The binder covered a mostly helical surface of ParM, a chromosome segregation protein from Serratia, where hydrophobic side chains lay among several arginines and an aspartate.

Target sequence: MPAPSKPGRLSAIQKDVLFLLASIEARGNDRPVPVATLLQMINRVRVESVFATNFRASCHTLGARQLVNTFRNEQRHLALMLTDNGRECAALIVAKRTQVS

Starting binder sequence: MSEEEKIAIALLMKKILSGESKSERLAYKRFRDEEPRRGIIEEIREEAERRGVDVDELIRELEEAKDDEKKFIKALRKIVKAIKSKQ

The two are predicted to dock like this:
């Protein structure tokens, strides 16, 4: 049986993606979220905007770590949805960001 | 305000709670417009309510500081301290 390797350290952007996906689900969304939408939301809360190429790479890393499933629509736009592992990770991120001792 | 904007404000407030100073200045810029201001206040109240913290006076201080960045950030930090001091 393979022991699950701990995922490597998540970048701040990757933590934001997981947080946003969890928040969107909590508000009733049941469909994959377009990467362009996530990027726009993240860039609204950053002083330095993230370039689309770097953002797509971060999203693919999340997919490779099995924290999200990746989808493409008919227009080939990438979209993401949390896996069960991704939801667990997002819950930890949410708890840590609101963590008070 | 759109659902996407509400969620973006929620992310902004979580970054502020985690101590990110750049997010404080960004919150100040957004607070100058009525709609984002209401969203920021709503998020503060929701976080405070989850923890049983009364922030009404601090929110009034925040609103009175909407045109003064230093006062705004000082008021915002008082709110963060109050929220984080109660669990």
């Amino acid at each position: 049986m393979p022991a699950p390797s701990k995922p490597g350290r998540l970048s701040a952007i990757q933590k934001d993606v997981l947080f946003l996906l969890a928040s969107i689900e909590a508000r009733g969304n049941d469909r994959p979220v377009p990467v362009a939408t996530l990027l726009q939301m993240i860039n609204r809360v950053r002083v330095e905007s993230v370039f689309a190429t770097n953002f797509r790479a971060s999203c693919h890393t999340l997919g490779a770590r099995q924290l999200v499933n990746t989808f493409r629509n008919e227009q080939r736009h990438l979209a993401l949805m949390l896996t069960d592992n991704g939801r667990e990770c997002a819950a930890l991120i949410v708890a840590k960001r609101t963590q008070v001792s | 305000m759109s659902e996407e904007e509400k969620i973006a404000i929620a992310l902004l407030m979580k970054k502020i709670l985690s101590g990110e100073s750049k997010s404080e200045r960004l919150a100040y810029k957004r607070f100058r417009d009525e709609e984002p201001r209401r969203g920021i206040i709503e998020e503060i109240r929701e976080e405070a309510e989850r923890r049983g913290v009364d922030v009404d006076e601090l929110i009034r201080e925040l609103e009175e500081a909407k045109d003064d960045e230093k006062k705004f950030i000082k008021a915002l930090r008082k709110i963060v301290k109050a929220i984080k001091s109660k669990q």

The binder was an 87-residue minibinder whose first helix lay across ParM's F19, L20, I24, M41 and V45, with D16, R27, R44 and R97 around them. Every structure and outcome here came from a prediction model, and none was measured at the bench. Each variant was made from, and compared with, the best design so far, called the template. Mutated positions always belong to the binder.

## Variant 1: position 11

The mutation was L to V at position 11, where the first-helix leucine had rested against ParM's D16, F19, L20 and V45. It was expected to hurt binding. The model found no reliable placement for the binder. Valine is shorter and less suited to helices, so it probably filled this site poorly.

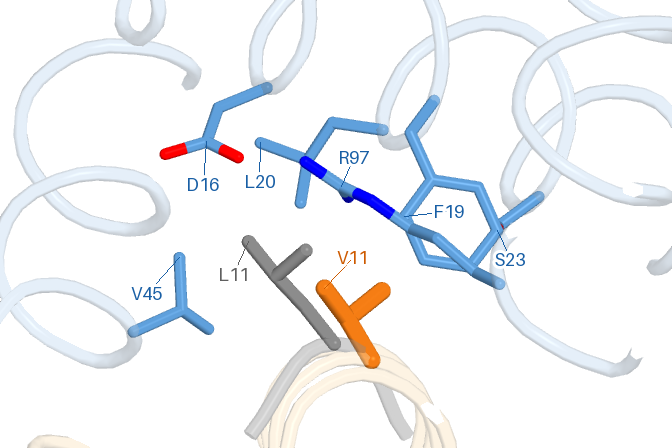
L to V at position 11 near ParM's D16, F19, L20, S23, V45 and R97, with the old side chain gray, the new one orange and target residues blue. These views use one predicted model apiece and draw its polar contacts as dashes; the text counts only contacts that most of the models share.

## Variant 2: position 8

A to K at position 8 replaced a first-helix alanine that only grazed ParM's M41, R44 and V45. This was expected to hurt badly, and the binding mode became uncertain. A long, positive lysine may have been both crowded there and repelled by the target's R44.

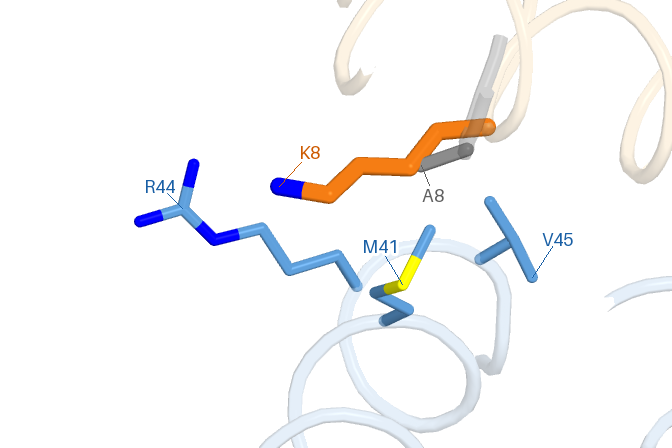
A to K at position 8, beside ParM's M41, R44 and V45.

## Variant 3: positions 11, 12 and 83

This variant combined L to Y at position 11, L to R at position 12 and I to L at position 83. L11 had occupied the site around ParM's F19 and L20, L12 had leaned on ParM's V45, and I83, in the fifth helix, had no lasting target contact. The set was expected to hurt severely. No trustworthy complex emerged. Extra bulk at 11 or charge against V45 could have been responsible, but their effects were not separated.

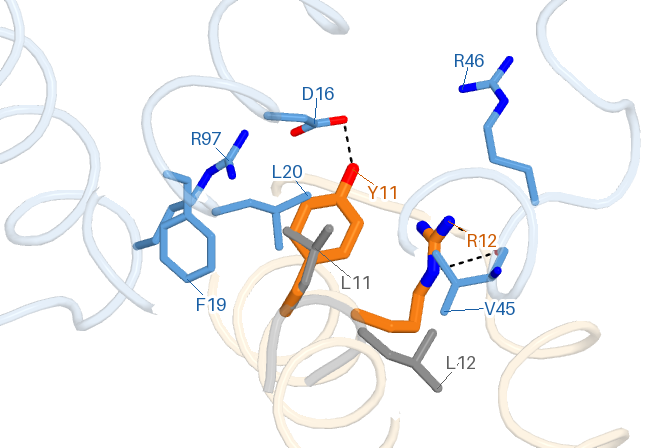
L to Y at position 11 and L to R at position 12, with ParM's D16, F19, L20, V45, R46 and R97.

## Variant 4: position 11

L to E at position 11 put an acid where leucine had met ParM's D16, F19, L20 and V45. The mutation was expected to hurt greatly, and the model could not settle on a pose. A carboxylate is costly to bury among hydrophobic groups, and the target's D16 probably added repulsion.

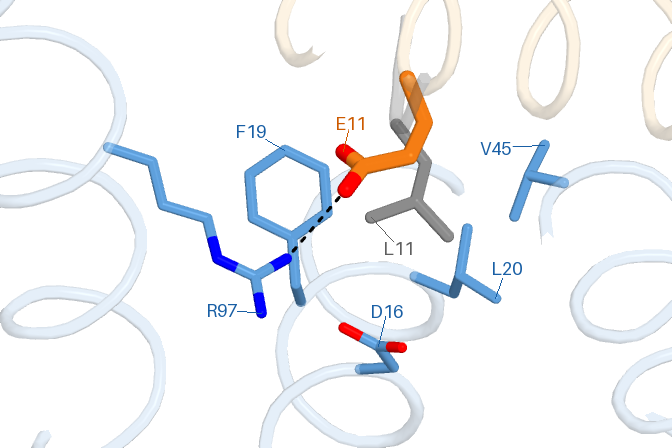
L to E at position 11, among ParM's D16, F19, L20, V45 and R97.

## Variant 5: positions 11 and 87

L to A at position 11 came with Q to E at position 87. The leucine had contacted ParM's D16, F19, L20 and V45, while the terminal glutamine had brushed its V100 and S101. Together they were expected to hurt a great deal. The binder's position was left unresolved. A gap left by alanine seemed the likelier cause, given the earlier single mutations at 11.

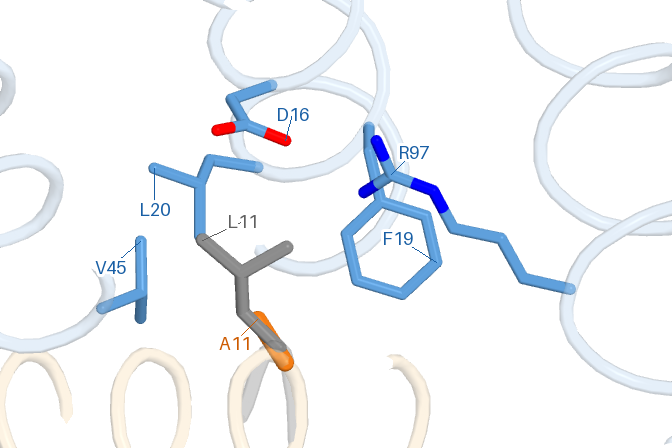
L to A at position 11, with ParM's D16, F19, L20, V45 and R97.

## Variant 6: position 51

The mutation was R to F at position 51, in the third helix, where arginine had hydrogen-bonded to the backbone of ParM's T98. It was expected to help, and this variant became the template. F51 lay against ParM's Q99, while the binder's K15 gained contact with ParM's R97 and its E20 formed a salt bridge to that arginine. Removing a positive charge near R97 may have let this edge settle closer.

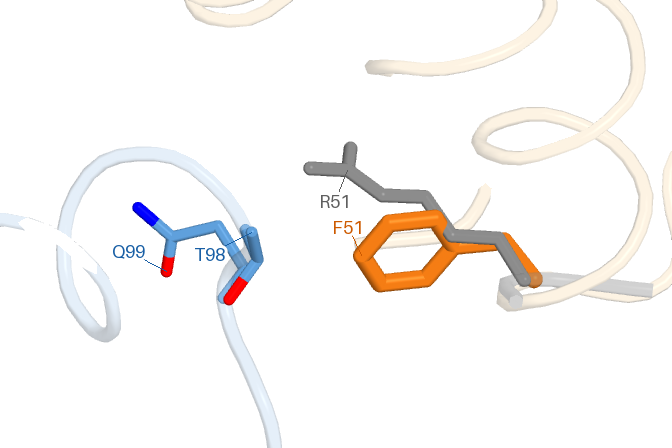
R to F at position 51 near ParM's T98 and Q99, with the old binder laid onto the new pose.

## Variant 7: positions 4 and 15

Two first-helix mutations were made, E to F at position 4 and K to Y at position 15. E4 had touched ParM's M41, and K15 had formed a salt bridge with ParM's D16 while lying against the like-charged R97. The pair was expected to hurt heavily. No dependable pose remained. Losing the salt bridge was a plausible cause, though either new ring might also have crowded the interface.

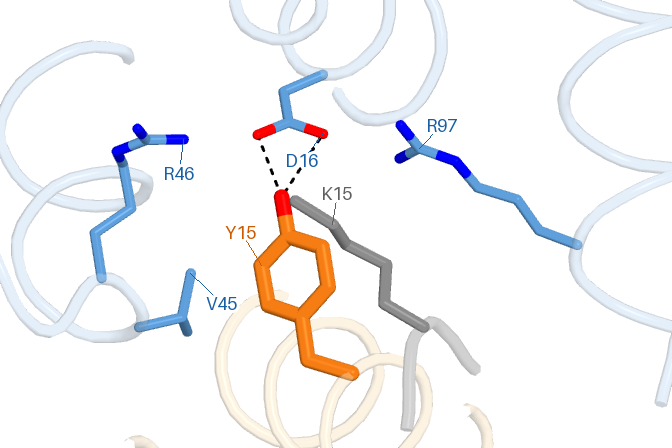
K to Y at position 15, with ParM's D16, V45, R46 and R97.

## Variant 8: positions 11 and 18

L to N at position 11 was paired with S to W at position 18. L11 had sat against ParM's D16, F19, L20 and V45, and S18, further along the helix, against its R97. Binding was expected to be hurt sharply, and the model gave no clear docking arrangement. Polar asparagine probably suited the hydrophobic site poorly, although the large tryptophan may have contributed.

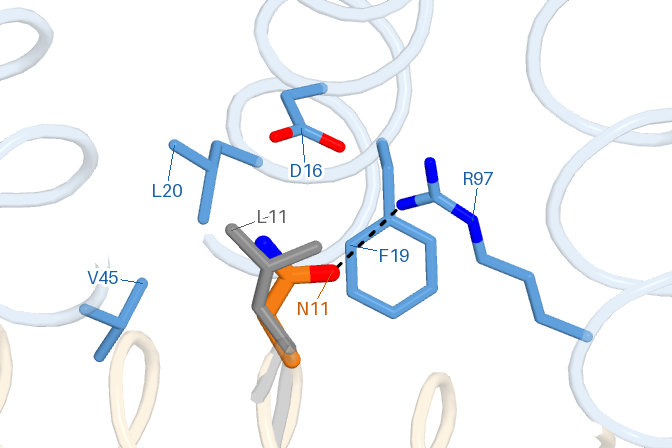
L to N at position 11, beside ParM's D16, F19, L20, V45 and R97.

## Variant 9: positions 51 and 87

F to Y at position 51 and Q to N at position 87 altered two residues near ParM's Q99, which F51 had rested on and Q87 had skimmed. They were expected to make little difference, so the template stayed.

Y51 hydrogen-bonded to ParM's T98, and N87 to that residue's backbone. The binder's E5 gained a salt bridge with ParM's R44 and its K84 reached V100, but its K15 and E20 lost their packing and salt bridge, respectively, with R97. The gains and losses apparently balanced.

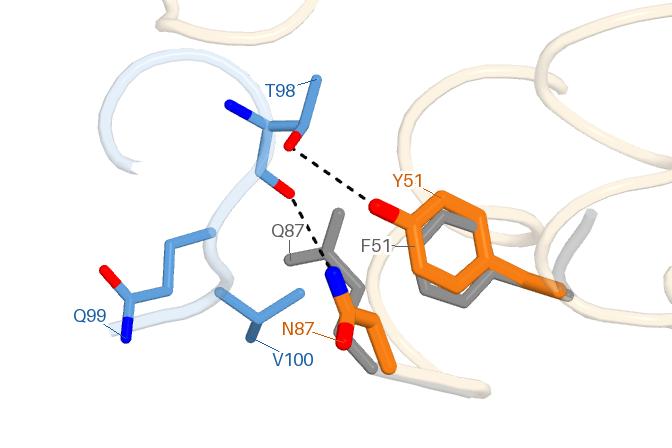
Q to N at position 87 and F to Y at position 51 near ParM's T98, Q99 and V100, with the old binder laid onto the new pose.

## Variant 10: position 11

L to V at position 11 was now made in the template carrying F51, where leucine still touched ParM's D16, F19, L20 and V45. Here it was expected to hurt severely. Again the binder could not be placed with confidence, suggesting that hydrophobicity without leucine's shape and reach was insufficient.

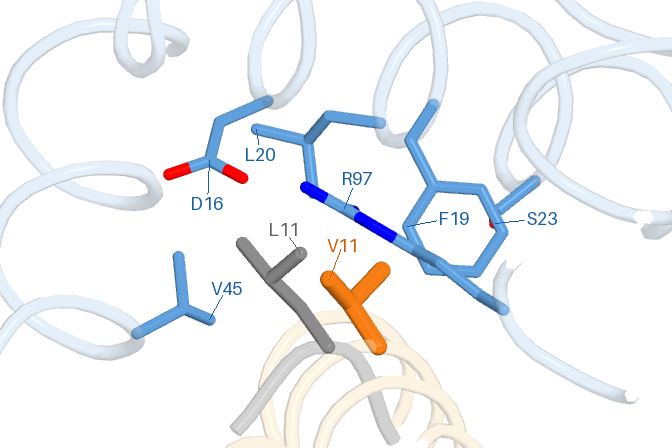
L to V at position 11, with ParM's D16, F19, L20, S23, V45 and R97.

## Variant 11: positions 15, 18 and 20

The mutations were K to W at position 15, S to Q at position 18 and E to Q at position 20. All three original residues had contacted ParM's R97, the loop residue E20 through a salt bridge. K15 had also paired with ParM's D16, and E20 had sat near that like charge. The combination was expected to hurt badly. The pose became unreliable, perhaps because the partners of both salt bridges were removed at once.

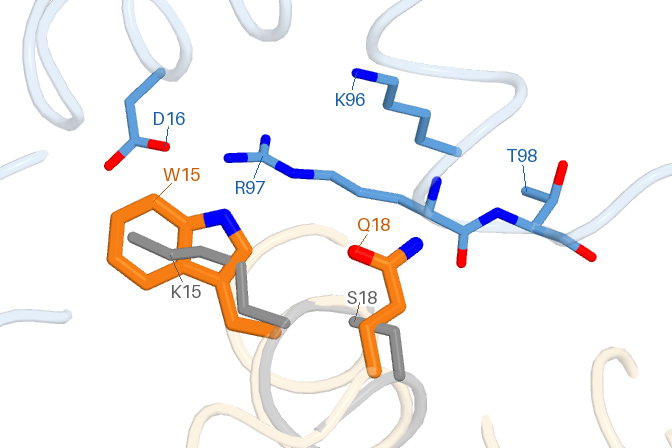
K to W at position 15 and S to Q at position 18 near ParM's D16, K96, R97 and T98, with the variant laid onto the earlier design's pose.

## Variant 12: positions 6, 7 and 87

This variant carried K to R at position 6, I to T at position 7 and Q to V at position 87. I7 had nestled against ParM's S23, I24, R27 and M41, whereas K6 had only grazed R27 and Q87 had grazed Q99. The changes were expected to hurt.

T7 kept only the I24 and M41 contacts, and V87 remained marginal. R6 pressed against ParM's like-charged R27, which lost its salt bridge to the binder's E3. Thinner packing and repulsion may both have mattered.

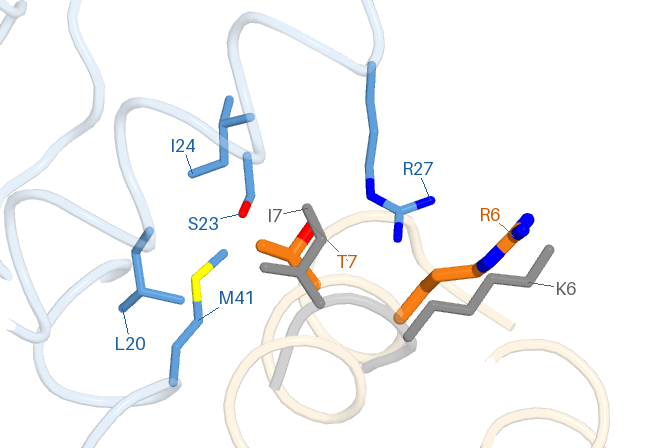
I to T at position 7 and K to R at position 6, with ParM's L20, S23, I24, R27 and M41.

## Variant 13: position 15

K to M at position 15 removed the charge from a residue that had lain against ParM's D16 and R97, forming a salt bridge with D16. On its own, this was expected to hurt. M15 hardly reached either residue. Because methionine is similar in length, the pairing with D16 probably mattered more than any relief from repulsion by R97.

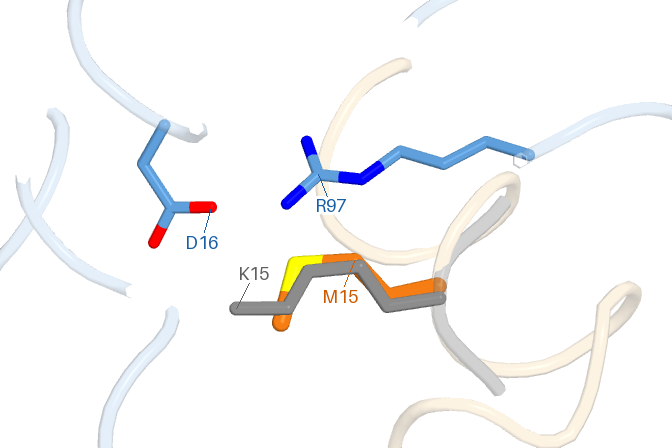
K to M at position 15, beside ParM's D16 and R97.

## Variant 14: positions 8 and 14

A to S at position 8 was combined with K to N at position 14. A8 had lightly touched ParM's M41 and V45, and K14 had rested on its T98. The two were expected to help, and both passed into the new template.

S8 hydrogen-bonded to the backbone of ParM's M41 and touched R44, while N14 lay against F19 and R97. The binder's A10, L11 and K15 gained contacts with ParM's F19, I42 and V45, respectively. K15 moved away from R97, and the binder's E20 lost its salt bridge there. Serine may have fitted where lysine could not, and neutral asparagine may have suited the positive neighborhood, but neither was tested alone.

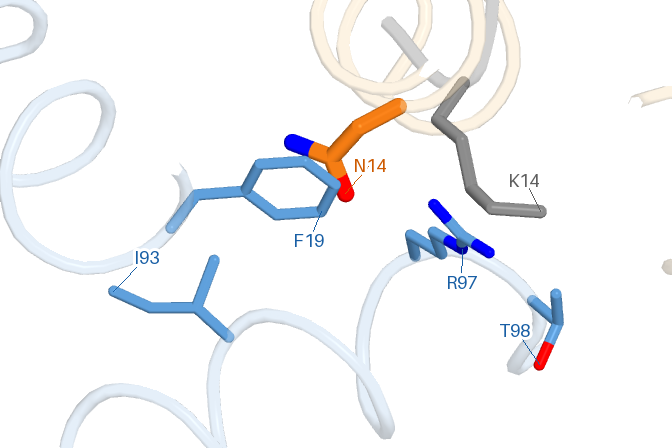
K to N at position 14, with ParM's F19, I93, R97 and T98.

## Variant 15: positions 9, 26 and 29

The mutations were I to Y at position 9, L to A at position 26 and K to L at position 29. In the second helix, L26 had covered ParM's V45, R46 and V47. Neither I9 nor K29 had held a consistent target contact. This set was expected to help greatly, and all three were carried forward.

Y9 now lay on ParM's V45, A26 on R46 and L29 on V47. The binder's E5 touched ParM's R44, S8 hydrogen-bonded to it, and I7 contacted S23, while L11 and K15 left V45. The smaller alanine may have made room for tyrosine and leucine to cover the two valines, though the credit belonged to the set.

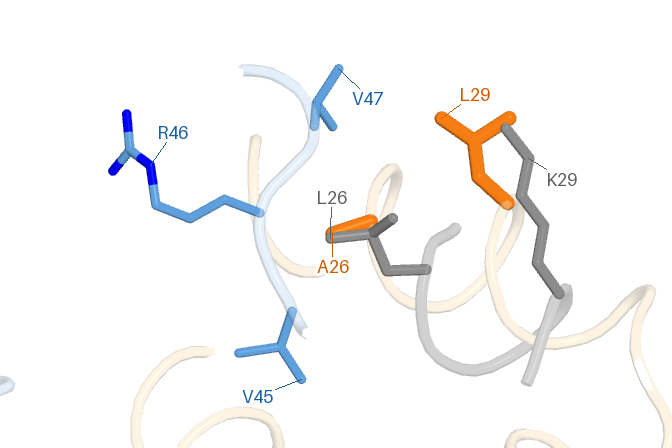
L to A at position 26 and K to L at position 29, against ParM's V45, R46 and V47.

## Variant 16: positions 33 and 47

D to E at position 33 accompanied E to A at position 47. The loop residue D33 had no regular target contact, while E47, in the third helix, had formed a salt bridge with ParM's R97. The pair was expected to hurt. Neither new residue held a target contact, and the binder's R30 lost its hydrogen bond to the backbone of ParM's R46. Either lost interaction could have accounted for the result.

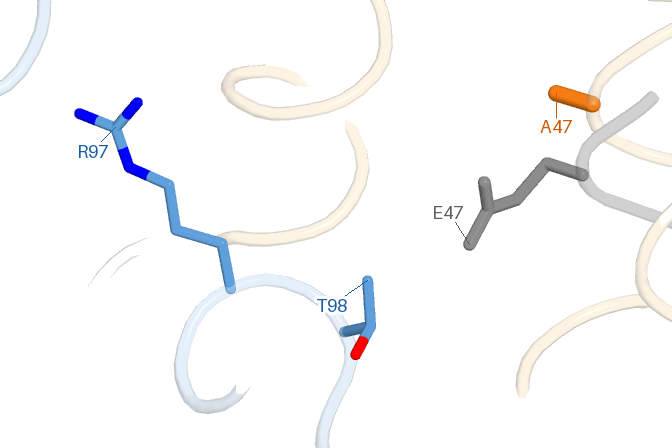
E to A at position 47, near ParM's R97 and T98.

## Variant 17: positions 16, 33 and 67

I to V at position 16, D to E at position 33 and D to G at position 67 changed one first-helix residue and two loop residues, none in steady contact with ParM. They were expected to hurt a great deal.

The replacements also stayed off the target, so direct contacts did not explain this. The binder's S8 stopped packing against ParM's R44, and its R30 again lost the backbone bond to R46. Both variants with E33 lost that bond, hinting at an indirect effect on the binder's shape.

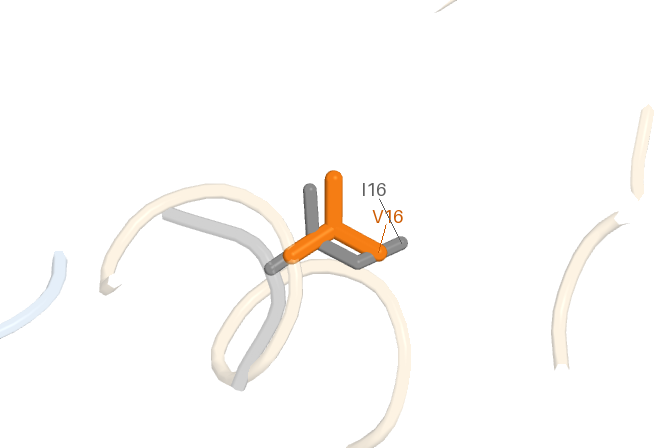
I to V at position 16, with no target residue close enough to be drawn.

## Variant 18: positions 18, 20 and 66

This variant had S to G at position 18, E to D at position 20 and K to R at position 66. S18 had brushed ParM's K96 and R97, E20 had sat near its like-charged D16, and K66 lay in a loop with no steady target contact. The mutations were expected neither to help nor to hurt, and were not kept.

G18 still grazed R97, D20 and R66 held no target contact, and the binder's K15 came near ParM's R46. One unfavorable charge pairing may simply have replaced another.

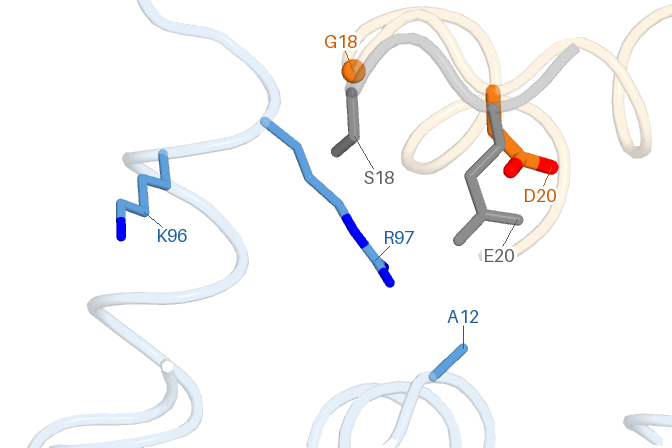
S to G at position 18 and E to D at position 20, with ParM's A12, K96 and R97.

## Variant 19: position 3

E to D at position 3 shortened a first-helix acid that had formed a salt bridge with ParM's R27. Little change in binding was expected, and the template was retained. D3 made the same bridge, probably because the flexible arginine could reach either acid.

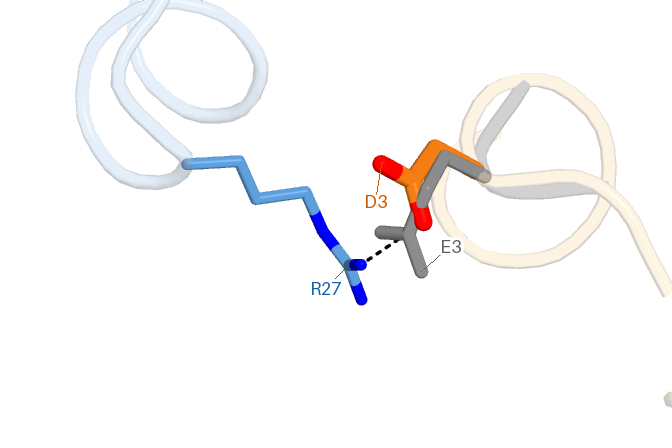
E to D at position 3, beside ParM's R27.

## The final design and what ParM asked of a binder

Variant 15 was the best design overall, with a confidently modelled interface and predicted binding far better than the start. It carried S8, Y9, N14, A26, L29 and F51, although F51 no longer made a steady target contact.

Final binder sequence: MSEEEKISYALLMNKILSGESKSERAAYLRFRDEEPRRGIIEEIREEAERFGVDVDELIRELEEAKDDEKKFIKALRKIVKAIKSKQ

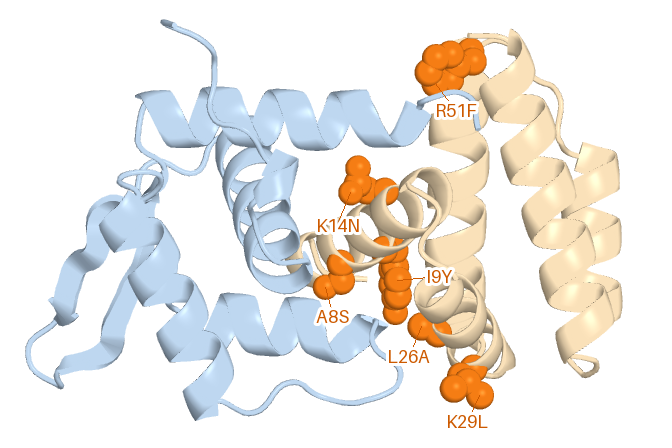
The final complex, with ParM pale blue, the binder pale orange and side chains that differ from the start shown as orange spheres.

The predictions favored a first helix anchored by leucine at position 11, against ParM's F19, L20 and I42, with isoleucine at 7 against I24 and M41. They favored a small hydrogen-bonding residue at 8 and a neutral one at 14, judged as a pair. Around ParM's V45 to V47, they favored tyrosine at 9, alanine at 26 and leucine at 29 as a group, alongside the original leucine at 12.

At the rim, the favored design matched charges, with the binder's K15 facing ParM's D16, either acid at position 3 facing R27, and E47 facing R97. Its R30 also bonded to the backbone of ParM's R44 and R46. The predictions argued against every replacement tried at 11, lysine at 8 and loss of the charge at 15. Less directly, they argued against adding positive charge beside the target's arginines, or assuming that residues away from the interface were free to change.